# A nanobody against a serine/threonine-protein phosphatase

The starting design was a 118-residue nanobody modelled against a patch of loops and helices on a eukaryotic serine/threonine-protein phosphatase. Nothing here was measured experimentally: all structures and effects on binding were predicted by computation.

Target sequence: MATQRQAGVDPALLDYIIERLTEVRSARLGKQLVELSETEIRKLCLASKDIFLQQPNLLEIKPPIKICGLFERGGYPPEANYLFLGSYVDHGKQSLETICLLLAYKIKYPENFFLLRGNHECAYINRLYGFYDECKRRYNVRLWKIFTDCFNCLPVAALIDKKILCMHGGLSPDLANLDQIRNLPRPTDVPDTGLLCDLLWSDPCRDIQGWGMNDRGVSYTFGPDKVSEFLTKHDLDLVCRANEVIYQLTSFHTFVYDSSLSGH

Starting nanobody: QVQLVESGGGLVQPGGSLRLSCAASGFTFSVVFMNWYRQVPGQGLEWVTSIDTGGRTVYADSVKGRFTVSRDNPKSTVSLQMNSLKPEDTGVYYCMAAFSYPAGEKHWGQGTQVTVSS

Co-folded model of the target and the binder:
């Protein structure tokens, strides 16, 4: 064979993995854990990492698309296009099943399924909030490092229909133009200050003007004036972010954007 | 042992200036988010300003343009230059170190009194 297989996943194996992960969700997740081999998980991480690096850091997406945190009742790929806003790990005992299913769908539908980096896709954070311990307990620390390498390659923002800017956290005092997002290096850890940090960690605050203190001990809050200023400057309609409450990351509100409906 | 010691408070007339200092010890100063708060008589504790590990600053609306926060990482100090002081700036000023783990863990100094009186 003259063609070397890329760091992808054989389509039949990928379909098998998806079927197994989907069966666990149907059979009630807390009752049974999916048994994936370490090798299968490594293949998912390596293949999805390559796709993330081949796609831009600021994704440009055309509607229709569903923007959500996790799969909602009543919908699976390929029935819709999906954009997920980050923080897939550190949620209970089954973060591995969740992230593996999302990576498997990314590999299968690379142009219809999009994952943004959240503040928990960071080695420092997920070492403290459960994912490291889950990987160590169910597999080993090497696998956690493989996930870390994959997370360091996730895109950090999306621009839908050239009008909706999406990210996990929010705006940054350092964000003057969208090319700055495109030019962020990958792979990268999340630094404790600067543009990438703010995109993942900042929060809105209705009661201030400008930038303010963030009770998280990292990044800032931004007031409505900063949102309005940014939207006007960049000819955007909306900034879309994940829910700021960590405990609600497994139950995101689904926002469906369809340009045929936006005329109202 | 985390310690934060404020200094530089005092009595000043309206329109005057003061410079507060906070000396930090017992932790790696350069990687910690530093803050100034104040306790104004008859009010709760009020956030004044923050300076992050990269030197970026944010201010409460009530002090924007009058106060300037800075940090000196080699000396483990954070400073607050307060200009155009008003009677409503009177209070006890606290330095606070905010840690991201556990999220929102905070360590406070004992405070320094600032009195703005005509």
């Amino acid at each position: 064979m003259a063609t070397q297989r890329q760091a992808g996943v054989d389509p039949a194996l990928l379909d098998y993995i998806i079927e197994r992960l989907t069966e666990v969700r149907s059979a009630r997740l807390g009752k049974q854990l999916v048994e994936l081999s370490e090798t299968e998980i490594r293949k998912l991480c390596l293949a999805s990492k390559d796709i993330f690096l081949q796609q831009p850091n600021l994704l440009e997406i055309k509607p229709p698309i569903k923007i959500c945190g996790l799969f909602e009742r009543g919908g699976y790929p390929p029935e819709a296009n999906y954009l997920f806003l980050g923080s897939y790990v550190d949620h209970g005992k089954q973060s591995l099943e969740t992230i593996c299913l999302l990576l498997a769908y990314k590999i299968k539908y690379p142009e219809n399924f999009f994952l943004l980096r959240g503040n928990h896709e960071c080695a420092y954070i997920n070492r403290l909030y459960g994912f490291y311990d889950e990987c160590k307990r169910r597999y080993n620390v090497r696998l956690w490092k493989i996930f870390t390498d994959c997370f360091n390659c996730l895109p950090v923002a999306a621009l839908i229909d050239k009008k909706i800017l999406c990210m996990h956290g929010g705006l940054s005092p350092d964000l003057a133009n969208l090319d700055q997002i495109r030019n962020l290096p990958r792979p990268t850890d999340v630094p404790d200050t600067g543009l990438l940090c703010d995109l993942l960690w900042s929060d809105p605050c209705r009661d201030i003007q400008g930038w303010g203190m963030n009770d998280r001990g990292v990044s800032y809050t931004f007031g409505p004036d900063k949102v309005s200023e940014f939207l006007t400057k960049h000819d955007l309609d909306l900034v879309c972010r994940a829910n700021e409450v960590i405990y609600q990351l497994t139950s995101f509100h689904t926002f469906v954007y369809d340009s045929s409906l936006s005329g109202h | 042992q985390v310690q934060l010691v404020e200094s530089g408070g005092g009595l000043v007339q309206p329109g005057g200036s003061l410079r507060l200092s906070c000396a930090a010890s017992g932790f790696t100063f350069s990687v910690v988010f530093m803050n100034w708060y104040r306790q104004v008589p008859g009010q709760g504790l009020e956030w004044v300003t923050s300076i992050d590990t990269g030197g970026r600053t944010v201010y409460a609306d009530s002090v924007k343009g009058r106060f300037t926060v800075s940090r000196d990482n080699p000396k483990s100090t954070v400073s607050l230059q307060m200009n155009s002081l008003k009677p409503e700036d009177t209070g006890v000023y606290y330095c606070m170190a905010a840690f991201s783990y556990p999220a929102g863990e905070k360590h406070w100094g004992q405070g320094t009194q600032v009195t703005v009186s005509s």

Numbering runs sequentially along each chain, without an antibody scheme. All residues named from 124 upward belong to the target, and the rest to the binder.

CDR2 sat against target Y220 and nearby acidic residues. Binder D52 hydrogen-bonded to T193 and Y220, T53 hydrogen-bonded to D192, R56 formed salt bridges with D174 and D198, and V58 rested against W211 and Y220. F33 in CDR1 covered target G217, V218 and Y220, while framework W47 lay on G212 and M213. From CDR3, Y101 met target L128 and K106 paired with D215.

## CDR1 and CDR2 beside target D192 and T193

The first round, V31→N + T53→K, gave a predicted binder about as good as the start. V31 had only grazed target D192, and asparagine found no lasting partner. Lysine stayed against D192 but lost the threonine's hydrogen bond and formed no salt bridge despite its charge. Target Y220 also lost its contacts with D52 and its backbone hydrogen bond with R56. The contacts did not explain why these losses cost so little. The starting design remained the current lead.

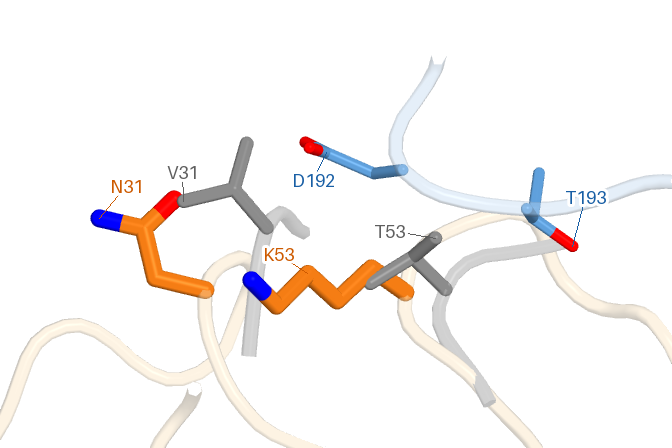
T53→K and V31→N near target D192 and T193, with old side chains gray, new ones orange and target residues blue. Here and below, any dashes link polar atoms that lie close in one sampled model; the description keeps to bonds found in a majority of the models.

D52→W made a far poorer predicted binder and was dropped. The aspartate had hydrogen-bonded to target T193 and Y220, whereas the variant could not be placed reliably on the target. A bulky indole probably could neither fit that space nor replace the carboxylate as a hydrogen-bond acceptor.

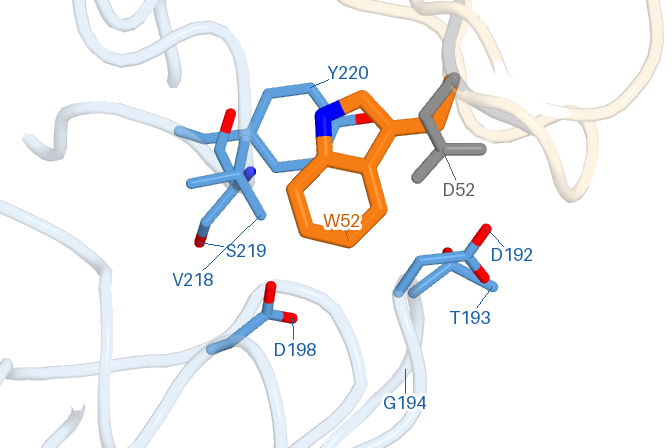
D52→W, laid onto the earlier design's pose, among target D192, T193, D198 and Y220.

## Target residues Y124–Y129 and G217–Y220

With V31→R + Y101→H, the nanobody was a better predicted binder and became the current lead. The long, positive arginine formed a salt bridge with target D192, which valine had hardly reached. In CDR3, histidine kept the tyrosine's contact with L128, added Y124 and I125, and hydrogen-bonded to Y129, suggesting that the smaller polar ring fitted this helical surface well. Binder N35 also settled against M213. Either substitution, or both, could have supplied the gain.

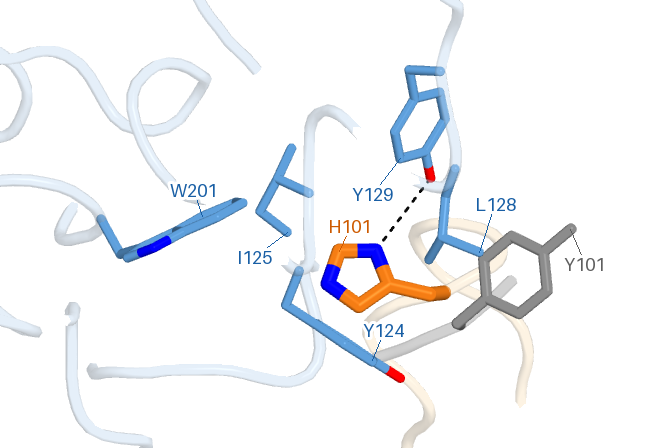
Y101→H beside target Y124, I125, L128, Y129 and W201.

F33→M yielded a better predicted binder and was carried forward. The CDR1 phenylalanine had spread over target G217, V218, S219 and Y220, while methionine leaned only on V218. Elsewhere, H101 gained contact with W201. A flexible side chain may have let the neighbouring loops seat more comfortably, since the contacts at position 33 alone did not account for the improvement.

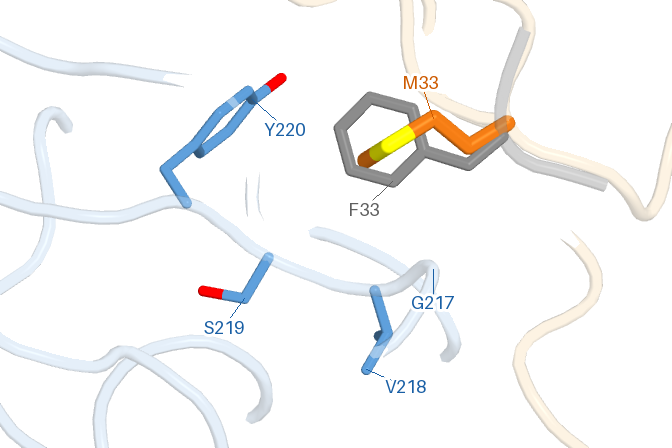
F33→M against target G217, V218, S219 and Y220.

T53→I + F99→Y + H101→F was a much poorer predicted binder than the current lead. In CDR2, isoleucine added target T193 to the existing D192 contact. In CDR3, Y99 lost the phenylalanine's faint contact with R216 and G217, and S100 came off V218. F101 held Y124, I125 and W201 but let go of L128. A less well seated CDR3 was a plausible cause, though no single substitution could be blamed, and none was kept.

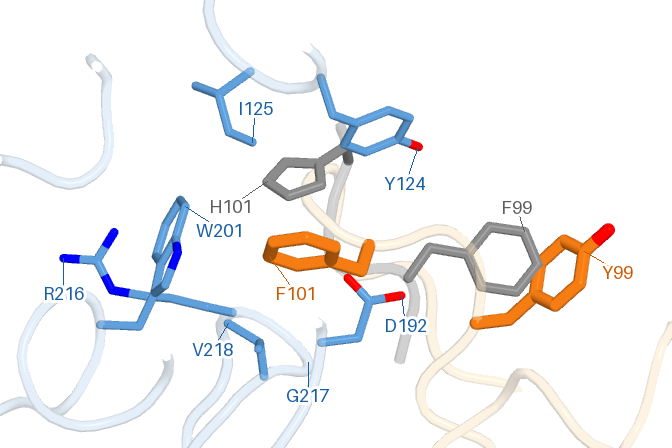
H101→F and F99→Y with target Y124, I125, W201, R216 and G217.

## CDR2 and its neighbours around target M213 and Y220

N35→L + R56→Q produced a far poorer predicted binder, leaving the current lead in place. N35 had only brushed target M213, but R56 had paired with D174 and D198, hydrogen-bonded to T193 and lain against G194 and Y220. No dependable binding arrangement emerged for the variant. Removing a positive charge from this acidic patch seemed the likelier cause, although the leucine may have contributed.

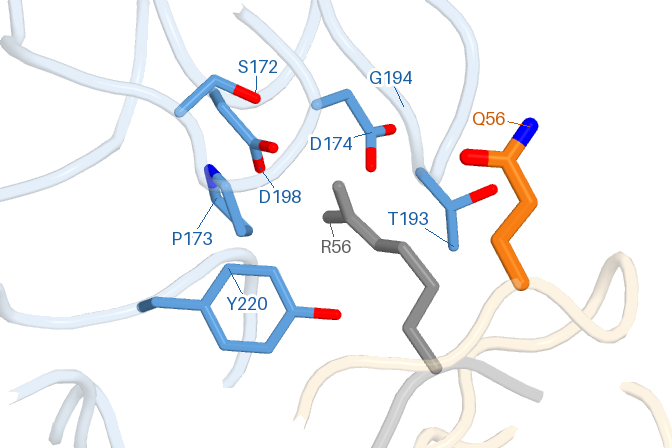
R56→Q near target D174, T193, G194, D198 and Y220.

The next round, D52→M + V58→N, also gave a far poorer predicted binder and was discarded. Its position on the target was too uncertain to read new contacts. Methionine removed the carboxylate that had bonded to T193 and Y220, while asparagine put a polar amide where valine had met W211, G212 and Y220. Each change plausibly mismatched its surroundings.

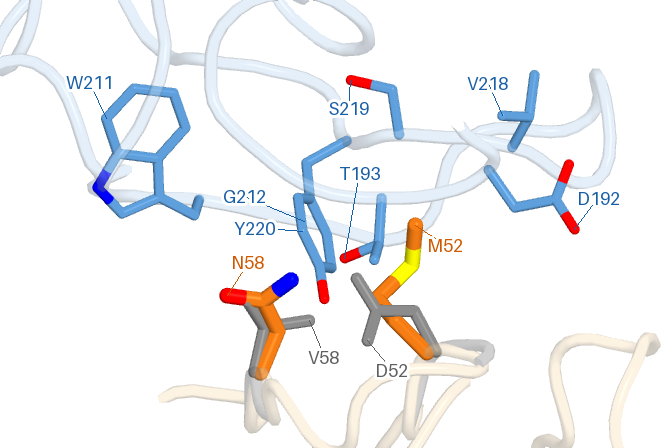
D52→M and V58→N, overlaid on the earlier design's pose, with target T193, W211, G212 and Y220.

S50→H + A103→P left the design a much poorer predicted binder, and the pair was not adopted. Both positions had been at the edge of contact, and both gained: H50 in CDR2 pressed against target M213 and Y220, and P103 in CDR3 against Y129. However, W47 drew away from G212, and D52 no longer nestled against Y220. The larger histidine may have crowded an already fitted region, making its contacts at its neighbours' expense.

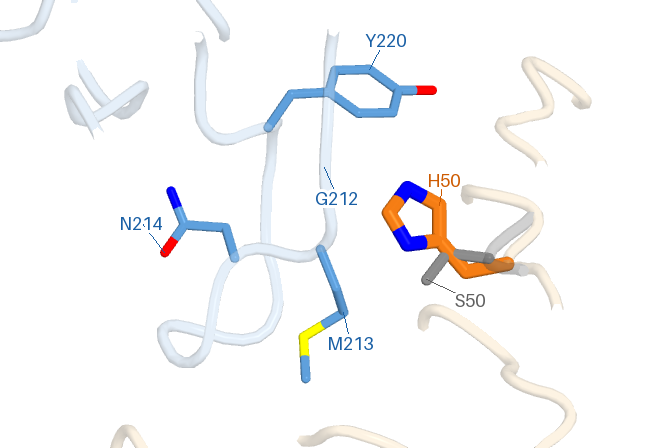
S50→H beside target G212, M213, N214 and Y220.

## CDR3 near target D192, W201 and D215

Y59→F + S100→R + A103→P made a better predicted binder, and all three substitutions entered the current lead. S100 had rested on target G217 and V218. Arginine kept V218, extended along W201 and formed a salt bridge with D192, using both its aliphatic stem and its charged tip. Position 59 in CDR2 skimmed W211 before and after.

P103 only lightly met Y129, D215 and R216, but adjacent G104 gained a backbone-to-backbone hydrogen bond with D215, perhaps because proline restrained the loop. Meanwhile M33 lost V218, and H101 lost I125 and W201. The substitutions' separate contributions were unresolved, though proline's presence here pointed toward H50 as the trouble in the previous round.

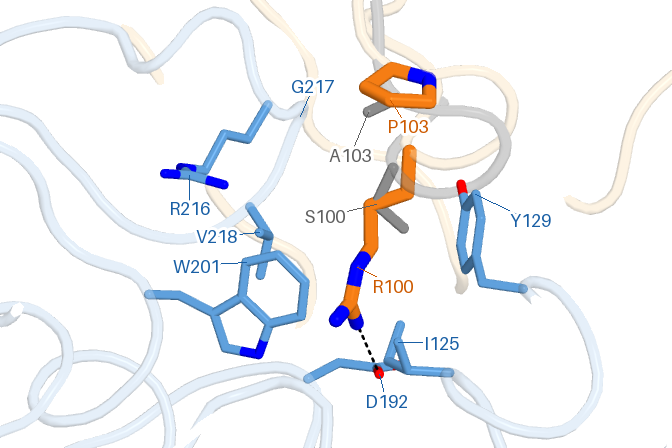
S100→R and A103→P with target Y129, D192, W201, R216 and V218.

## The acidic patch at target D174 and D198

R31→D + R56→K was a far poorer predicted binder and was set aside. Aspartate lost R31's salt bridge with target D192 and presumably faced repulsion from it. Lysine retained the bridge to D174 but lacked the arginine's links to D198, T193, G194 and Y220. D52 also shifted its packing from Y220 to T193, and H101 lost L128. Both substitutions could have done harm.

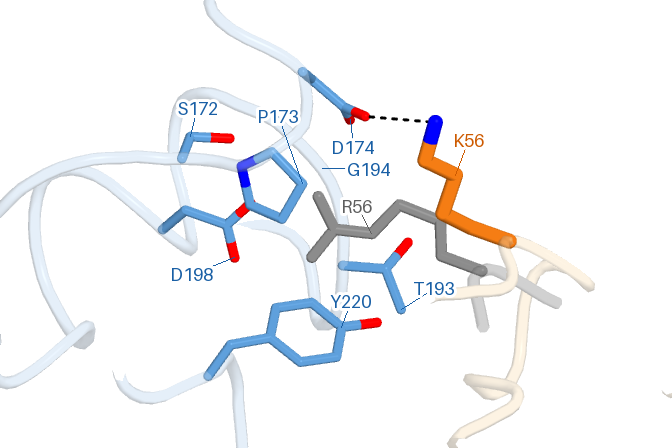
R56→K among target D174, T193, G194, D198 and Y220.

On its own, R56→N gave a far poorer predicted binder, so the current lead kept arginine. The short, neutral asparagine lost the salt bridges to target D174 and D198 and scarcely reached T193, G194 and Y220. D52 traded its T193 hydrogen bond for simple contact, and new packing between P103 and R216 did not compensate. This round isolated the importance of position 56, where reach and charge both probably mattered.

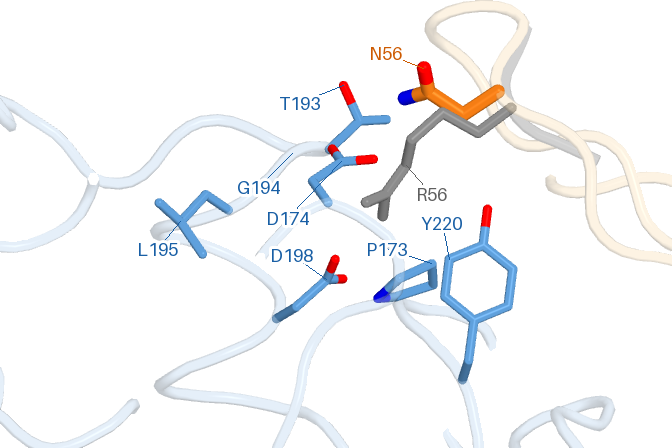
R56→N with target D174, T193, G194, D198 and Y220.

## CDR3 along target L128 and Y129

H101→E was neither a clearly better nor a clearly poorer predicted binder, and histidine stayed. Glutamate kept contact with target L128 while giving up Y124 and the hydrogen bond to Y129. Those extra histidine interactions therefore appeared to contribute little in this background.

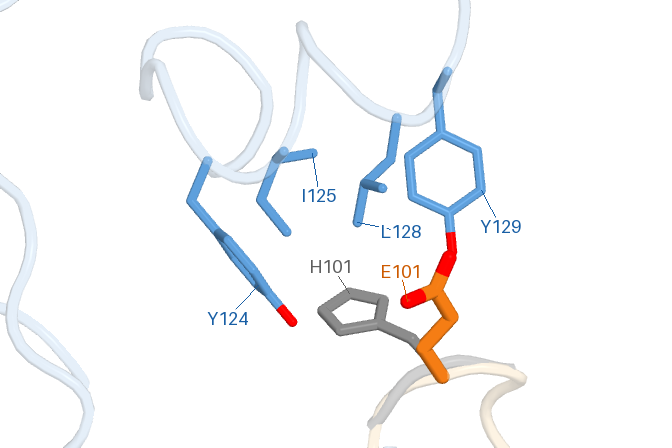
H101→E against target Y124, I125, L128 and Y129.

As a predicted binder, R100→L + H101→Y came out roughly level with the current lead and did not replace it. Leucine gave up the salt bridge to target D192, kept W201 and V218, and added I125. Tyrosine lay against L128 and Y129 without the histidine's hydrogen bond or Y124 contact. M33 gained packing with V218, T53 with D192 and P103 with Y129, while G104 lost its bond to D215. Broader packing may have offset the lost polar interactions.

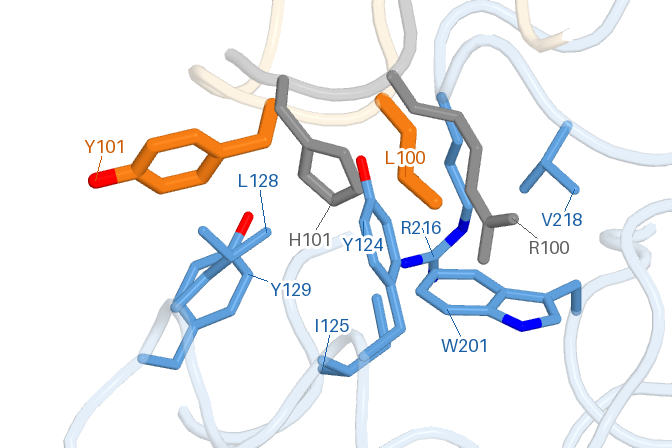
R100→L and H101→Y near target I125, L128, Y129, W201 and V218.

## CDR2 at target T193 and CDR3 at target R216

G54→S + R56→K + P103→I resulted in a much poorer predicted binder and was not kept. Serine, like glycine, only grazed target T193. Isoleucine made firmer contact than proline, meeting Y129, W201 and R216, but the G104 bond to D215 disappeared. Lysine again held only D174, and D52, though now resting on T193, lost its hydrogen bond there and its packing with Y220. Lysine was never tried alone, but both rounds containing it suggested that charge could not replace arginine's broad, hydrogen-bonding guanidinium group.

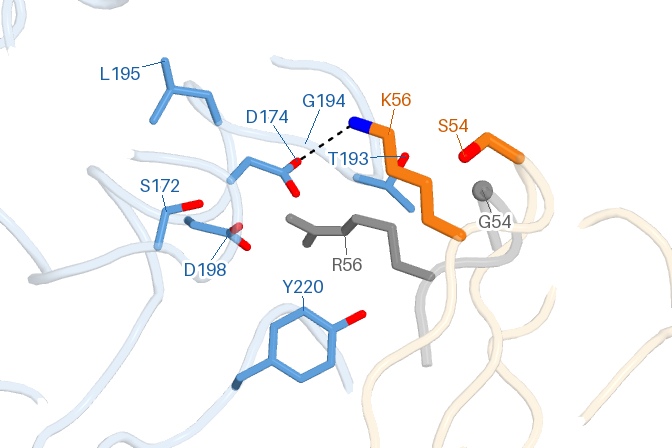
R56→K and G54→S beside target D174, T193, G194, D198 and Y220.

## The whole interface

The best design carried V31→R + F33→M + Y59→F + S100→R + Y101→H + A103→P. It was a far better predicted binder than the start, with a confidently modelled interface.

Final nanobody: QVQLVESGGGLVQPGGSLRLSCAASGFTFSRVMMNWYRQVPGQGLEWVTSIDTGGRTVFADSVKGRFTVSRDNPKSTVSLQMNSLKPEDTGVYYCMAAFRHPPGEKHWGQGTQVTVSS

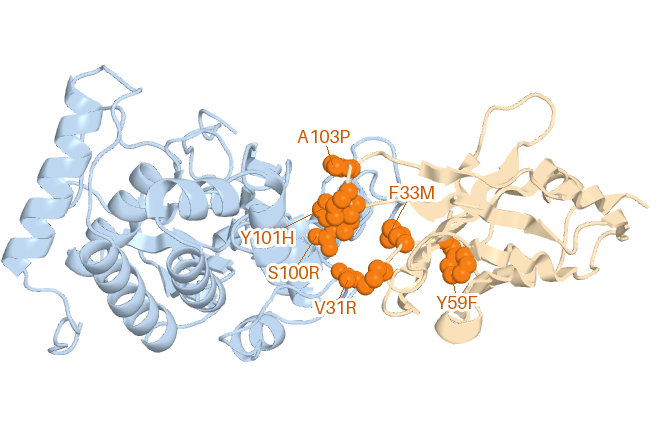
The whole final complex, with the target pale blue, the binder pale orange and side chains that differ from the start as orange spheres.

The predictions favored a binder that met the target's acidic residues with positive side chains: R56 at D174 and D198 above all, R31 and R100 at D192, and K106 at D215. They also favored a small hydrogen-bond acceptor, D52, at T193 and Y220, and methionine over phenylalanine at position 33, which ended against G217 and Y220. W47 and V58 supplied hydrophobic contact along target W211–M213, although W47, like K106, was never varied.

CDR3 allowed more choice. The favored designs had a side chain at position 100 that covered target W201 and V218, with leucine tolerated alongside Y101, and one at 101 that reached L128. The predictions argued against replacing R56, even with lysine, and against large hydrophobic residues at 52. Less certainly, because these came with other substitutions, they disfavored bulk at 50, an acid at 31 and a polar residue at 58.